# Antibody variants against Pantoea fumarase D

The surface this antibody Fv covers on fumarase D, from Pantoea, is mostly helical, with nonpolar side chains lying among charged and polar ones and an arginine on an adjoining loop. The structures and outcomes described here are all computer predictions, and none has been confirmed by experiment.

The target sequence, possibly one domain of the protein: MSTNHDDKLANILMGEAIMALLEQGSPVYAEQVKAKLLAMAASERSAIRKQACLRAIDELPGADPRNAAPESDSTVH

The starting design: VH: QVQLVQSGAEVKKPGASVKVSCKASGYGVLHYLLHWVRQAPGQGLEWMGYILMAYNYIKYNEKFKGKATMTSDTSASTAYMELSSLRSDDTAVYYCARPGDDTNAFGYWGQGTTVTVSS VL: DIVMTQSPSTLSASVGDRVTITCKASQSIDKDLAWYQQKPGKAPKLLISDASTLQSGVPSRFSGSGSGTEFTLTISSLQPDDFATYFCQQTYVDPSTFGQGTKLEIK

The two are predicted to dock like this:
Amino acid sequence: MSTNHDDKLANILMGEAIMALLEQGSPVYAEQVKAKLLAMAASERSAIRKQACLRAIDELPGADPRNAAPESDSTVH
Amino acid sequence: QVQLVQSGAEVKKPGASVKVSCKASGYGVLHYLLHWVRQAPGQGLEWMGYILMAYNYIKYNEKFKGKATMTSDTSASTAYMELSSLRSDDTAVYYCARPGDDTNAFGYWGQGTTVTVSS
Amino acid sequence: DIVMTQSPSTLSASVGDRVTITCKASQSIDKDLAWYQQKPGKAPKLLISDASTLQSGVPSRFSGSGSGTEFTLTISSLQPDDFATYFCQQTYVDPSTFGQGTKLEIK
Repeated sequence: MSTNHDDKLANILMGEAIMALLEQGSPVYAEQVKAKLLAMAASERSAIRKQACLRAIDELPGADPRNAAPESDSTVH
Repeated sequence: QVQLVQSGAEVKKPGASVKVSCKASGYGVLHYLLHWVRQAPGQGLEWMGYILMAYNYIKYNEKFKGKATMTSDTSASTAYMELSSLRSDDTAVYYCARPGDDTNAFGYWGQGTTVTVSS
Repeated sequence: DIVMTQSPSTLSASVGDRVTITCKASQSIDKDLAWYQQKPGKAPKLLISDASTLQSGVPSRFSGSGSGTEFTLTISSLQPDDFATYFCQQTYVDPSTFGQGTKLEIK
């Protein structure tokens, strides 16, 4: 188990999501960051990076990512 | 230890609906996608889509949009798949599956739920 | 969608034989390919992930190779427990797709 690498990668991917939102001129609230991480996970082919995106979502305060517009073909019910 | 335990076999008439459950244990359900796969009798495997529990983040294989509806009850660590307007060609074994620990390949499978649609 | 084509569809072999099953993708999938074994009435069992990574608890007589569009599953010395149906799967792009299967039968 590489817990230290898992934490570091989740933080890196969190930073990538925030930077992408900033570059787009988008709000950087928890809802938008969670939605961005979900879109990143959906397109990510690396299992380790995909799982790190999902862990990063769990570190954000309680906003529901369904309330933010998804950037890809993600679906909420 | 990771386990996926599915609901029991169902026999339905055309036009009815069915809801299959998949109870997950032994892992953090928020950190792994849960996939659904079907296998018609004597046929290969077809990916139906996935759900990330708690967030209702769902992706359907376009083939099953309008037929399948995925939901979850995170407090029960349980995912559901409902099939509507059943037809005889919906007869299949339906599996839930989770990626292996460090791969996108499906390392963990439920035992399967046989759904039989007959008039 | 990426079409996965397995060959042969049925393979008859004897205990001790070396057998090879081929899976071809309709476009490159890098190494994002898995092999599964399925016995009647049972769920598939993951044998090999990422083209060549042997899963824990899978006997070392199983091996996988390939990248891009052509992949092989090899059983170096067939055992009675190996008579089953084998499927490949691409995990490169959604929708994930499976080969049609190869039934390995006792000769």

Residues are numbered sequentially along each chain, not by an antibody scheme. Antibody residues are marked heavy-chain or light-chain. Each step edits the parent, meaning the best design so far, and is compared with it.

1. Heavy-chain H31 touches target R55 and hydrogen-bonds to D58, while heavy-chain L33 and Y57 rest on target L54 and L38, respectively. What follows from heavy-chain H31→K, L33→F and Y57→K? The design ranks far better and becomes the parent. In a shifted pose, heavy-chain K31 makes a salt bridge with target D58 and a backbone hydrogen bond to Q51. Heavy-chain F33 lies against target A41, A42 and K50, and heavy-chain K57 and Y55 both meet target L38. Heavy-chain N104 gains a hydrogen bond to the target E44 backbone, while heavy-chain D101 loses its bond to target Q51. Charge pairing and broader packing probably help, though no edit is tested alone.

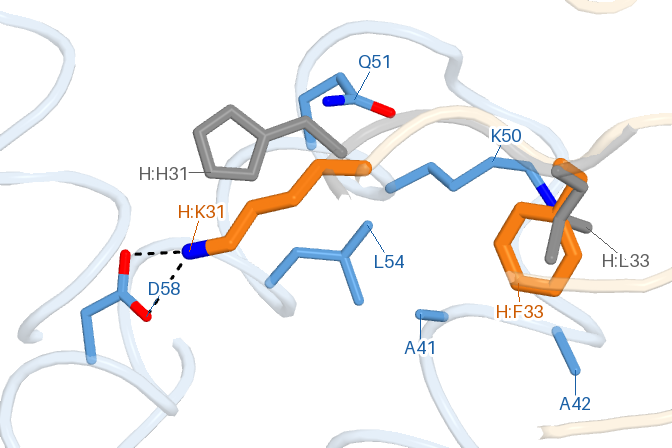
Heavy-chain H31→K and L33→F, with old side chains in gray, new ones in orange, and target A41, A42, K50, Q51, L54 and D58 in blue. The close-ups each come from a single predicted structure, whose polar contacts are dashed; a bond that most other predictions lack is treated as absent in the text.

2. Heavy-chain K31 pairs with target D58, and heavy-chain F33 covers target A41, A42 and K50. How does the design fare with heavy-chain K31→N and F33→L? It is expected to be a far weaker binder, and no reliable pose emerges. Asparagine cannot form a salt bridge and leucine offers less surface than a ring, so either loss could be responsible.

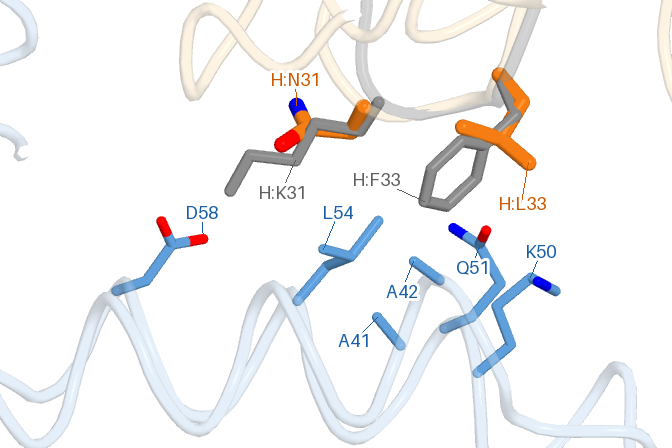
Heavy-chain K31→N and F33→L beside target A41, A42, K50 and D58.

3. Heavy-chain Y55 lies on target K34, L38 and I57 and hydrogen-bonds to D58. Heavy-chain N104 bonds to the backbone of target E44 and R45, while light-chain D94 has no stable contact. What comes of heavy-chain Y55→R and N104→V with light-chain D94→A? The modelled interaction gets much weaker, leaving the pose uncertain. Arginine may suit the largely nonpolar patch poorly, and valine's side chain cannot hydrogen-bond.

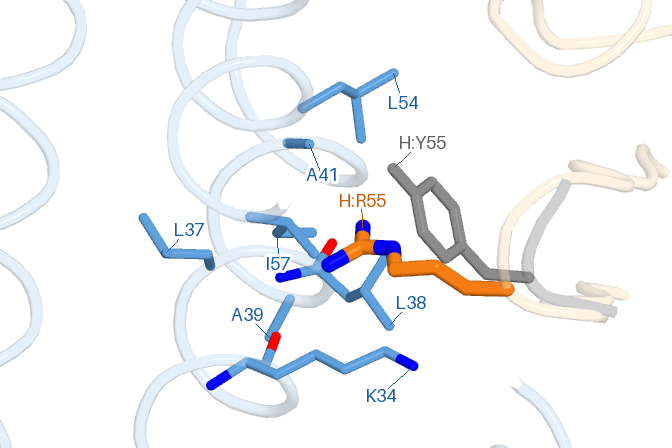
Heavy-chain Y55→R near target K34, L38, L54 and I57.

4. Heavy-chain Y55 and K57 both touch target L38. Where do heavy-chain Y55→N and K57→R leave the design? It ranks far worse, with no dependable contacts to inspect. Since arginine keeps lysine's charge, replacing the broad tyrosine ring with a small amide seems the likelier cause.

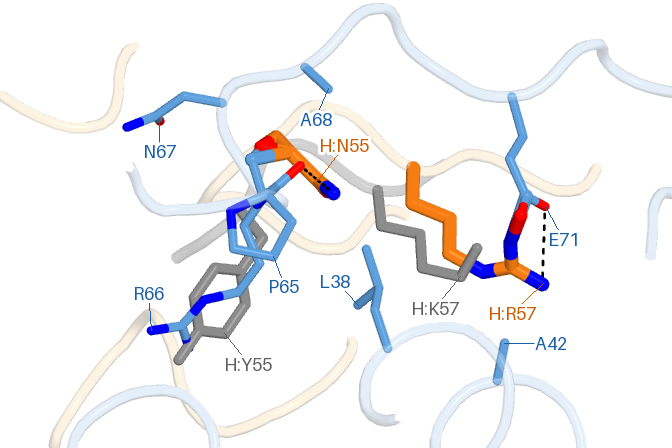
Heavy-chain Y55→N and K57→R with target L38, A42, P65 and R66.

5. Heavy-chain N104 bonds to the backbone of target R45, whose side chain forms a salt bridge with light-chain D30. What do heavy-chain N104→M and light-chain D30→A do? A much weaker binder is expected, and its placement is unresolved. Both edits remove polar groups, which plausibly loosens the hold on this target loop.

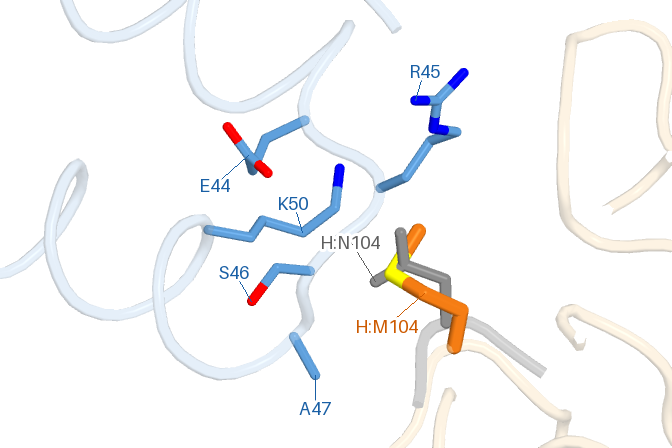
Heavy-chain N104→M beside target E44, R45, S46 and A47.

6. Heavy-chain Y32 rests on target Q51 and heavy-chain K57 on target L38, while light-chain K31 has no consistent partner. How do heavy-chain Y32→H and K57→L with light-chain K31→D compare? The variant ranks worse. In a different pose, heavy-chain H32 has no lasting contact, heavy-chain L57 meets target A42, and light-chain D31 grazes target M1. Lost packing on target Q51 and L38 may explain the drop.

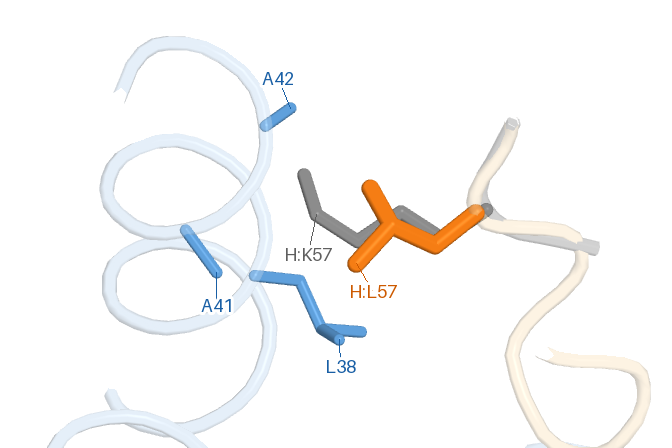
Heavy-chain K57→L with target L38, A41 and A42.

7. Heavy-chain Y50 only brushes target A42, and heavy-chain K59 makes no regular contact. What happens with heavy-chain Y50→K and K59→I? The modelled interaction becomes far weaker, and no pose can be trusted. The sparse original contacts do not explain so large a change.

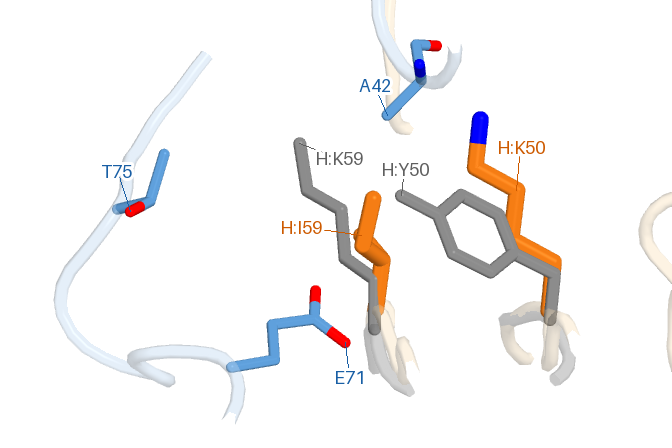
Heavy-chain Y50→K and K59→I with target A42, E71 and T75.

8. Heavy-chain K57 touches target L38, whereas heavy-chain K59 and light-chain V93 lack stable contacts. What is the effect of heavy-chain K57→L and K59→S with light-chain V93→H? This design is expected to be a weaker binder. The pose shifts, heavy-chain L57 again meets target A42 in place of L38, and light-chain D30 stops packing against target R45. Those losses may matter, as the other new side chains add no contact.

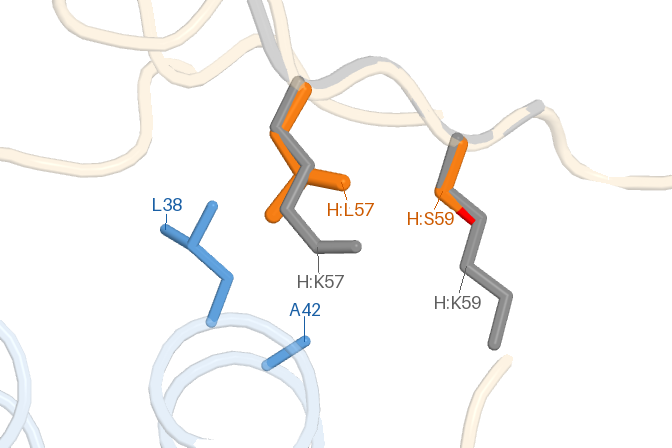
Heavy-chain K57→L and K59→S with target L38 and A42.

9. Heavy-chain I58 has no settled target contact, and heavy-chain D102 just grazes target A47. How do heavy-chain I58→L and D102→G turn out? They rank worse, although contacts at both positions are unchanged. Elsewhere, heavy-chain K57 leaves target L38, heavy-chain N104 loses its bond to target E44, and light-chain D30 loses its packing against target R45. The effect may be indirect, perhaps through glycine's flexibility.

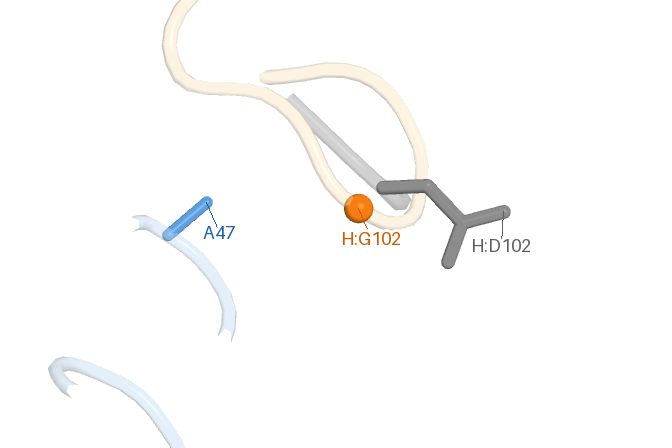
Heavy-chain D102→G beside target A47.

10. Heavy-chain Y55 covers target K34, L38 and I57, and light-chain D32 forms a salt bridge with target R45. What results from heavy-chain Y55→V and light-chain D32→K? The modelled interaction gets far weaker, without a clear pose. Valine is probably too short to span the patch, and lysine would be expected to repel the arginine.

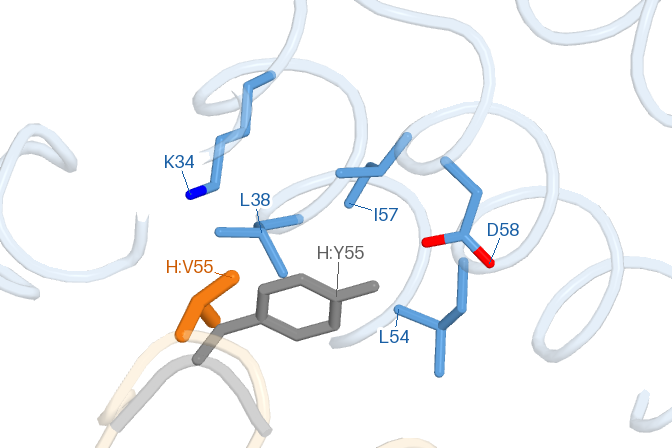
Heavy-chain Y55→V near target K34, L38, I57 and D58.

11. Light-chain D30 also pairs with target R45. What if heavy-chain Y55→V, at the patch around target L38, comes with light-chain D30→E? The ranking is again far worse and the pose uncertain. With the negative charge preserved, suspicion falls on the missing tyrosine, though glutamate's extra length could contribute.

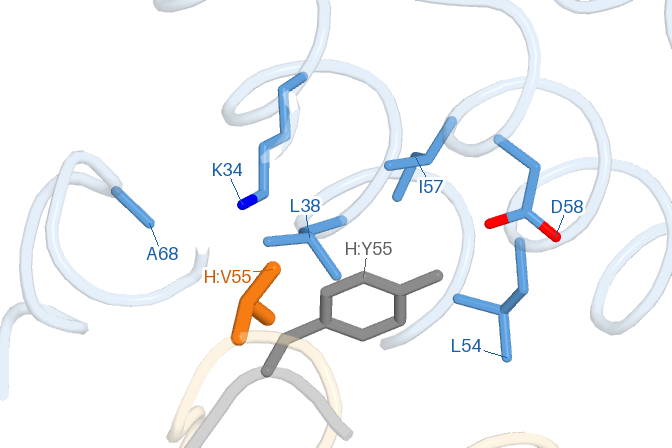
Heavy-chain Y55→V with target K34, L38, I57 and A68.

12. Light-chain Y92 leans on target R45, heavy-chain Y50 skims target A42, and heavy-chain I58 has no regular partner. How does the design respond to heavy-chain Y50→N and I58→Y with light-chain Y92→N? It is expected to be a much weaker binder and cannot be placed reliably. Losing the ring against arginine may hurt, as may disturbing the heavy-chain CDR-H2 loop.

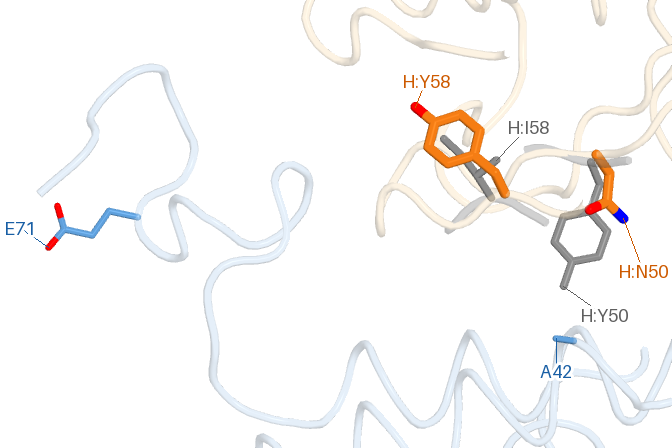
Heavy-chain I58→Y and Y50→N with target A42 and E71.

13. Heavy-chain Y32 touches target Q51, while heavy-chain N104 and light-chain D32 hold target R45 by its backbone and side chain. What follows heavy-chain Y32→V and N104→W with light-chain D32→V? The variant ranks far worse, and its contacts are uncertain. It probably gives up packing, hydrogen bonds and a salt bridge at once.

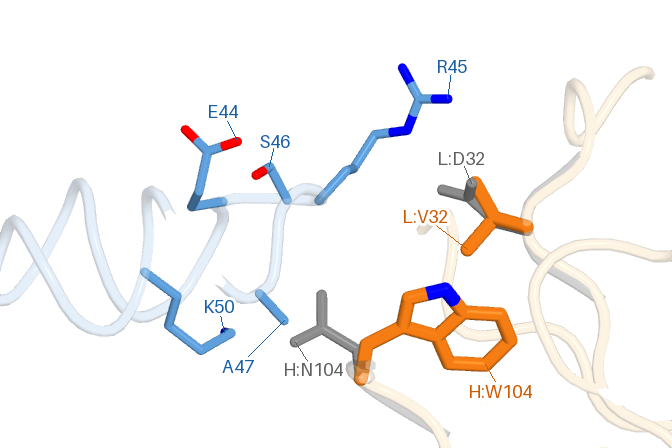
Heavy-chain N104→W and light-chain D32→V near target E44, R45 and A47.

14. Heavy-chain A54 makes no sustained contact, while heavy-chain N104 bonds to the target loop and touches target A47. What do heavy-chain A54→I and N104→Y bring? The modelled interaction is much weaker, with no convincing pose. Every replacement of this asparagine has accompanied a large drop, suggesting that a compact amide fits the loop, although other edits were always present.

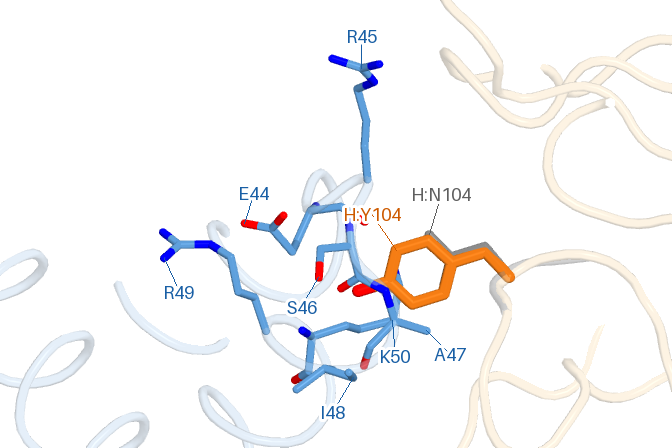
Heavy-chain N104→Y beside target E44, R45, S46 and A47.

15. Heavy-chain V29 has no stable contact, and heavy-chain K57 rests on target L38. Where do heavy-chain V29→S and K57→F leave the design? It ranks better and becomes the parent. Heavy-chain F57 spans target L38 and A42, whereas tyrosine, lysine and leucine each packed on just one in their designs. That wider nonpolar contact is the likely reason, though heavy-chain S29, still without a partner, could act indirectly.

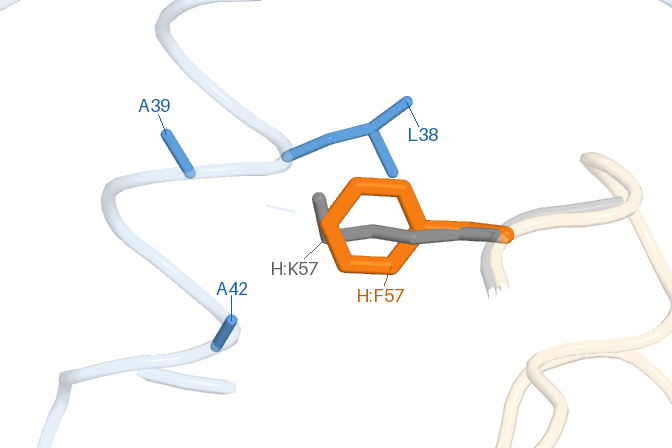
Heavy-chain K57→F with target L38, A39 and A42.

16. Heavy-chain K31 bonds to target Q51 and D58, and heavy-chain Y32 lies against target Q51. How do heavy-chain K31→H and Y32→W fare? A weaker binder is expected. The pose shifts, and although heavy-chain W32 still meets target Q51, heavy-chain H31 only brushes target Q51, L54 and D58. Histidine is mostly uncharged, so the lost salt bridge is a plausible cause.

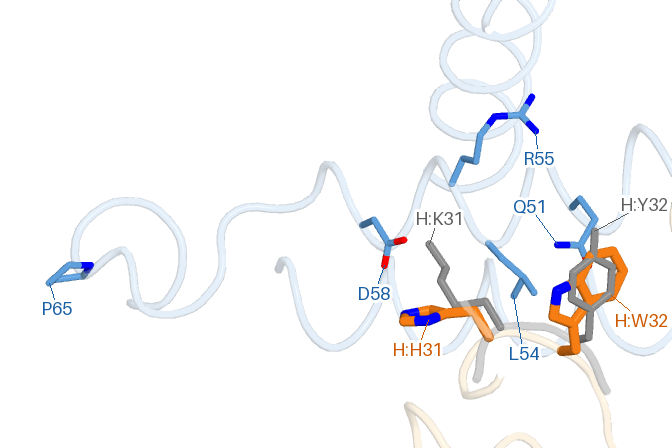
Heavy-chain K31→H and Y32→W near target Q51, L54, R55 and D58.

The best design overall comes from step 15 and carries heavy-chain V29→S, H31→K, L33→F and Y57→F relative to the start. It ranks far better than the start, and its predicted interface is moderately confident.

Its sequence: VH: QVQLVQSGAEVKKPGASVKVSCKASGYGSLKYFLHWVRQAPGQGLEWMGYILMAYNFIKYNEKFKGKATMTSDTSASTAYMELSSLRSDDTAVYYCARPGDDTNAFGYWGQGTTVTVSS VL: DIVMTQSPSTLSASVGDRVTITCKASQSIDKDLAWYQQKPGKAPKLLISDASTLQSGVPSRFSGSGSGTEFTLTISSLQPDDFATYFCQQTYVDPSTFGQGTKLEIK

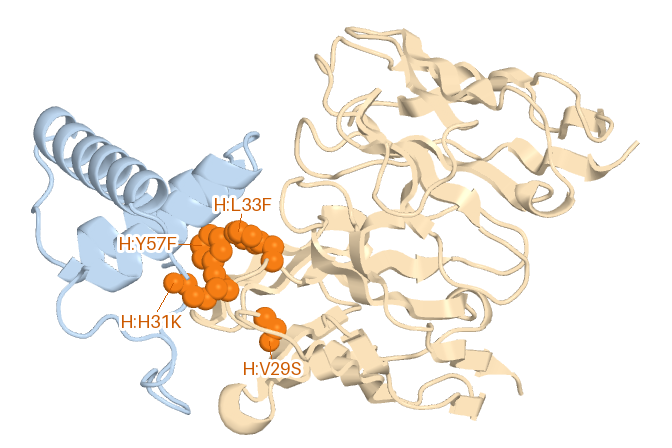
The whole final complex, with the target in pale blue, the binder in pale orange and side chains that differ from the start as orange spheres.

On the target's helices, the predictions favor broad aromatic side chains: heavy-chain F33 over target A41, A42 and K50, heavy-chain Y55 over target K34, L38, I57 and the loop residue P65, and heavy-chain F57 across target L38 and A42. Heavy-chain Y32 and L52 add packing on target Q51 and L54, respectively, while heavy-chain K31 supplies a positive charge for target D58. At the target's loop, they favor a small amide, heavy-chain N104, for the backbone of target E44 and R45, with the acids of light-chain D30 and D32 and the ring of light-chain Y92 around the arginine.

Because edits always came in groups, these preferences are inferences. With that caution, the predictions argue against replacing heavy-chain Y55 or N104, removing the charges facing target R45 and D58, placing leucine at heavy-chain position 57, or assuming that a residue with little contact, such as heavy-chain Y50, is free to change.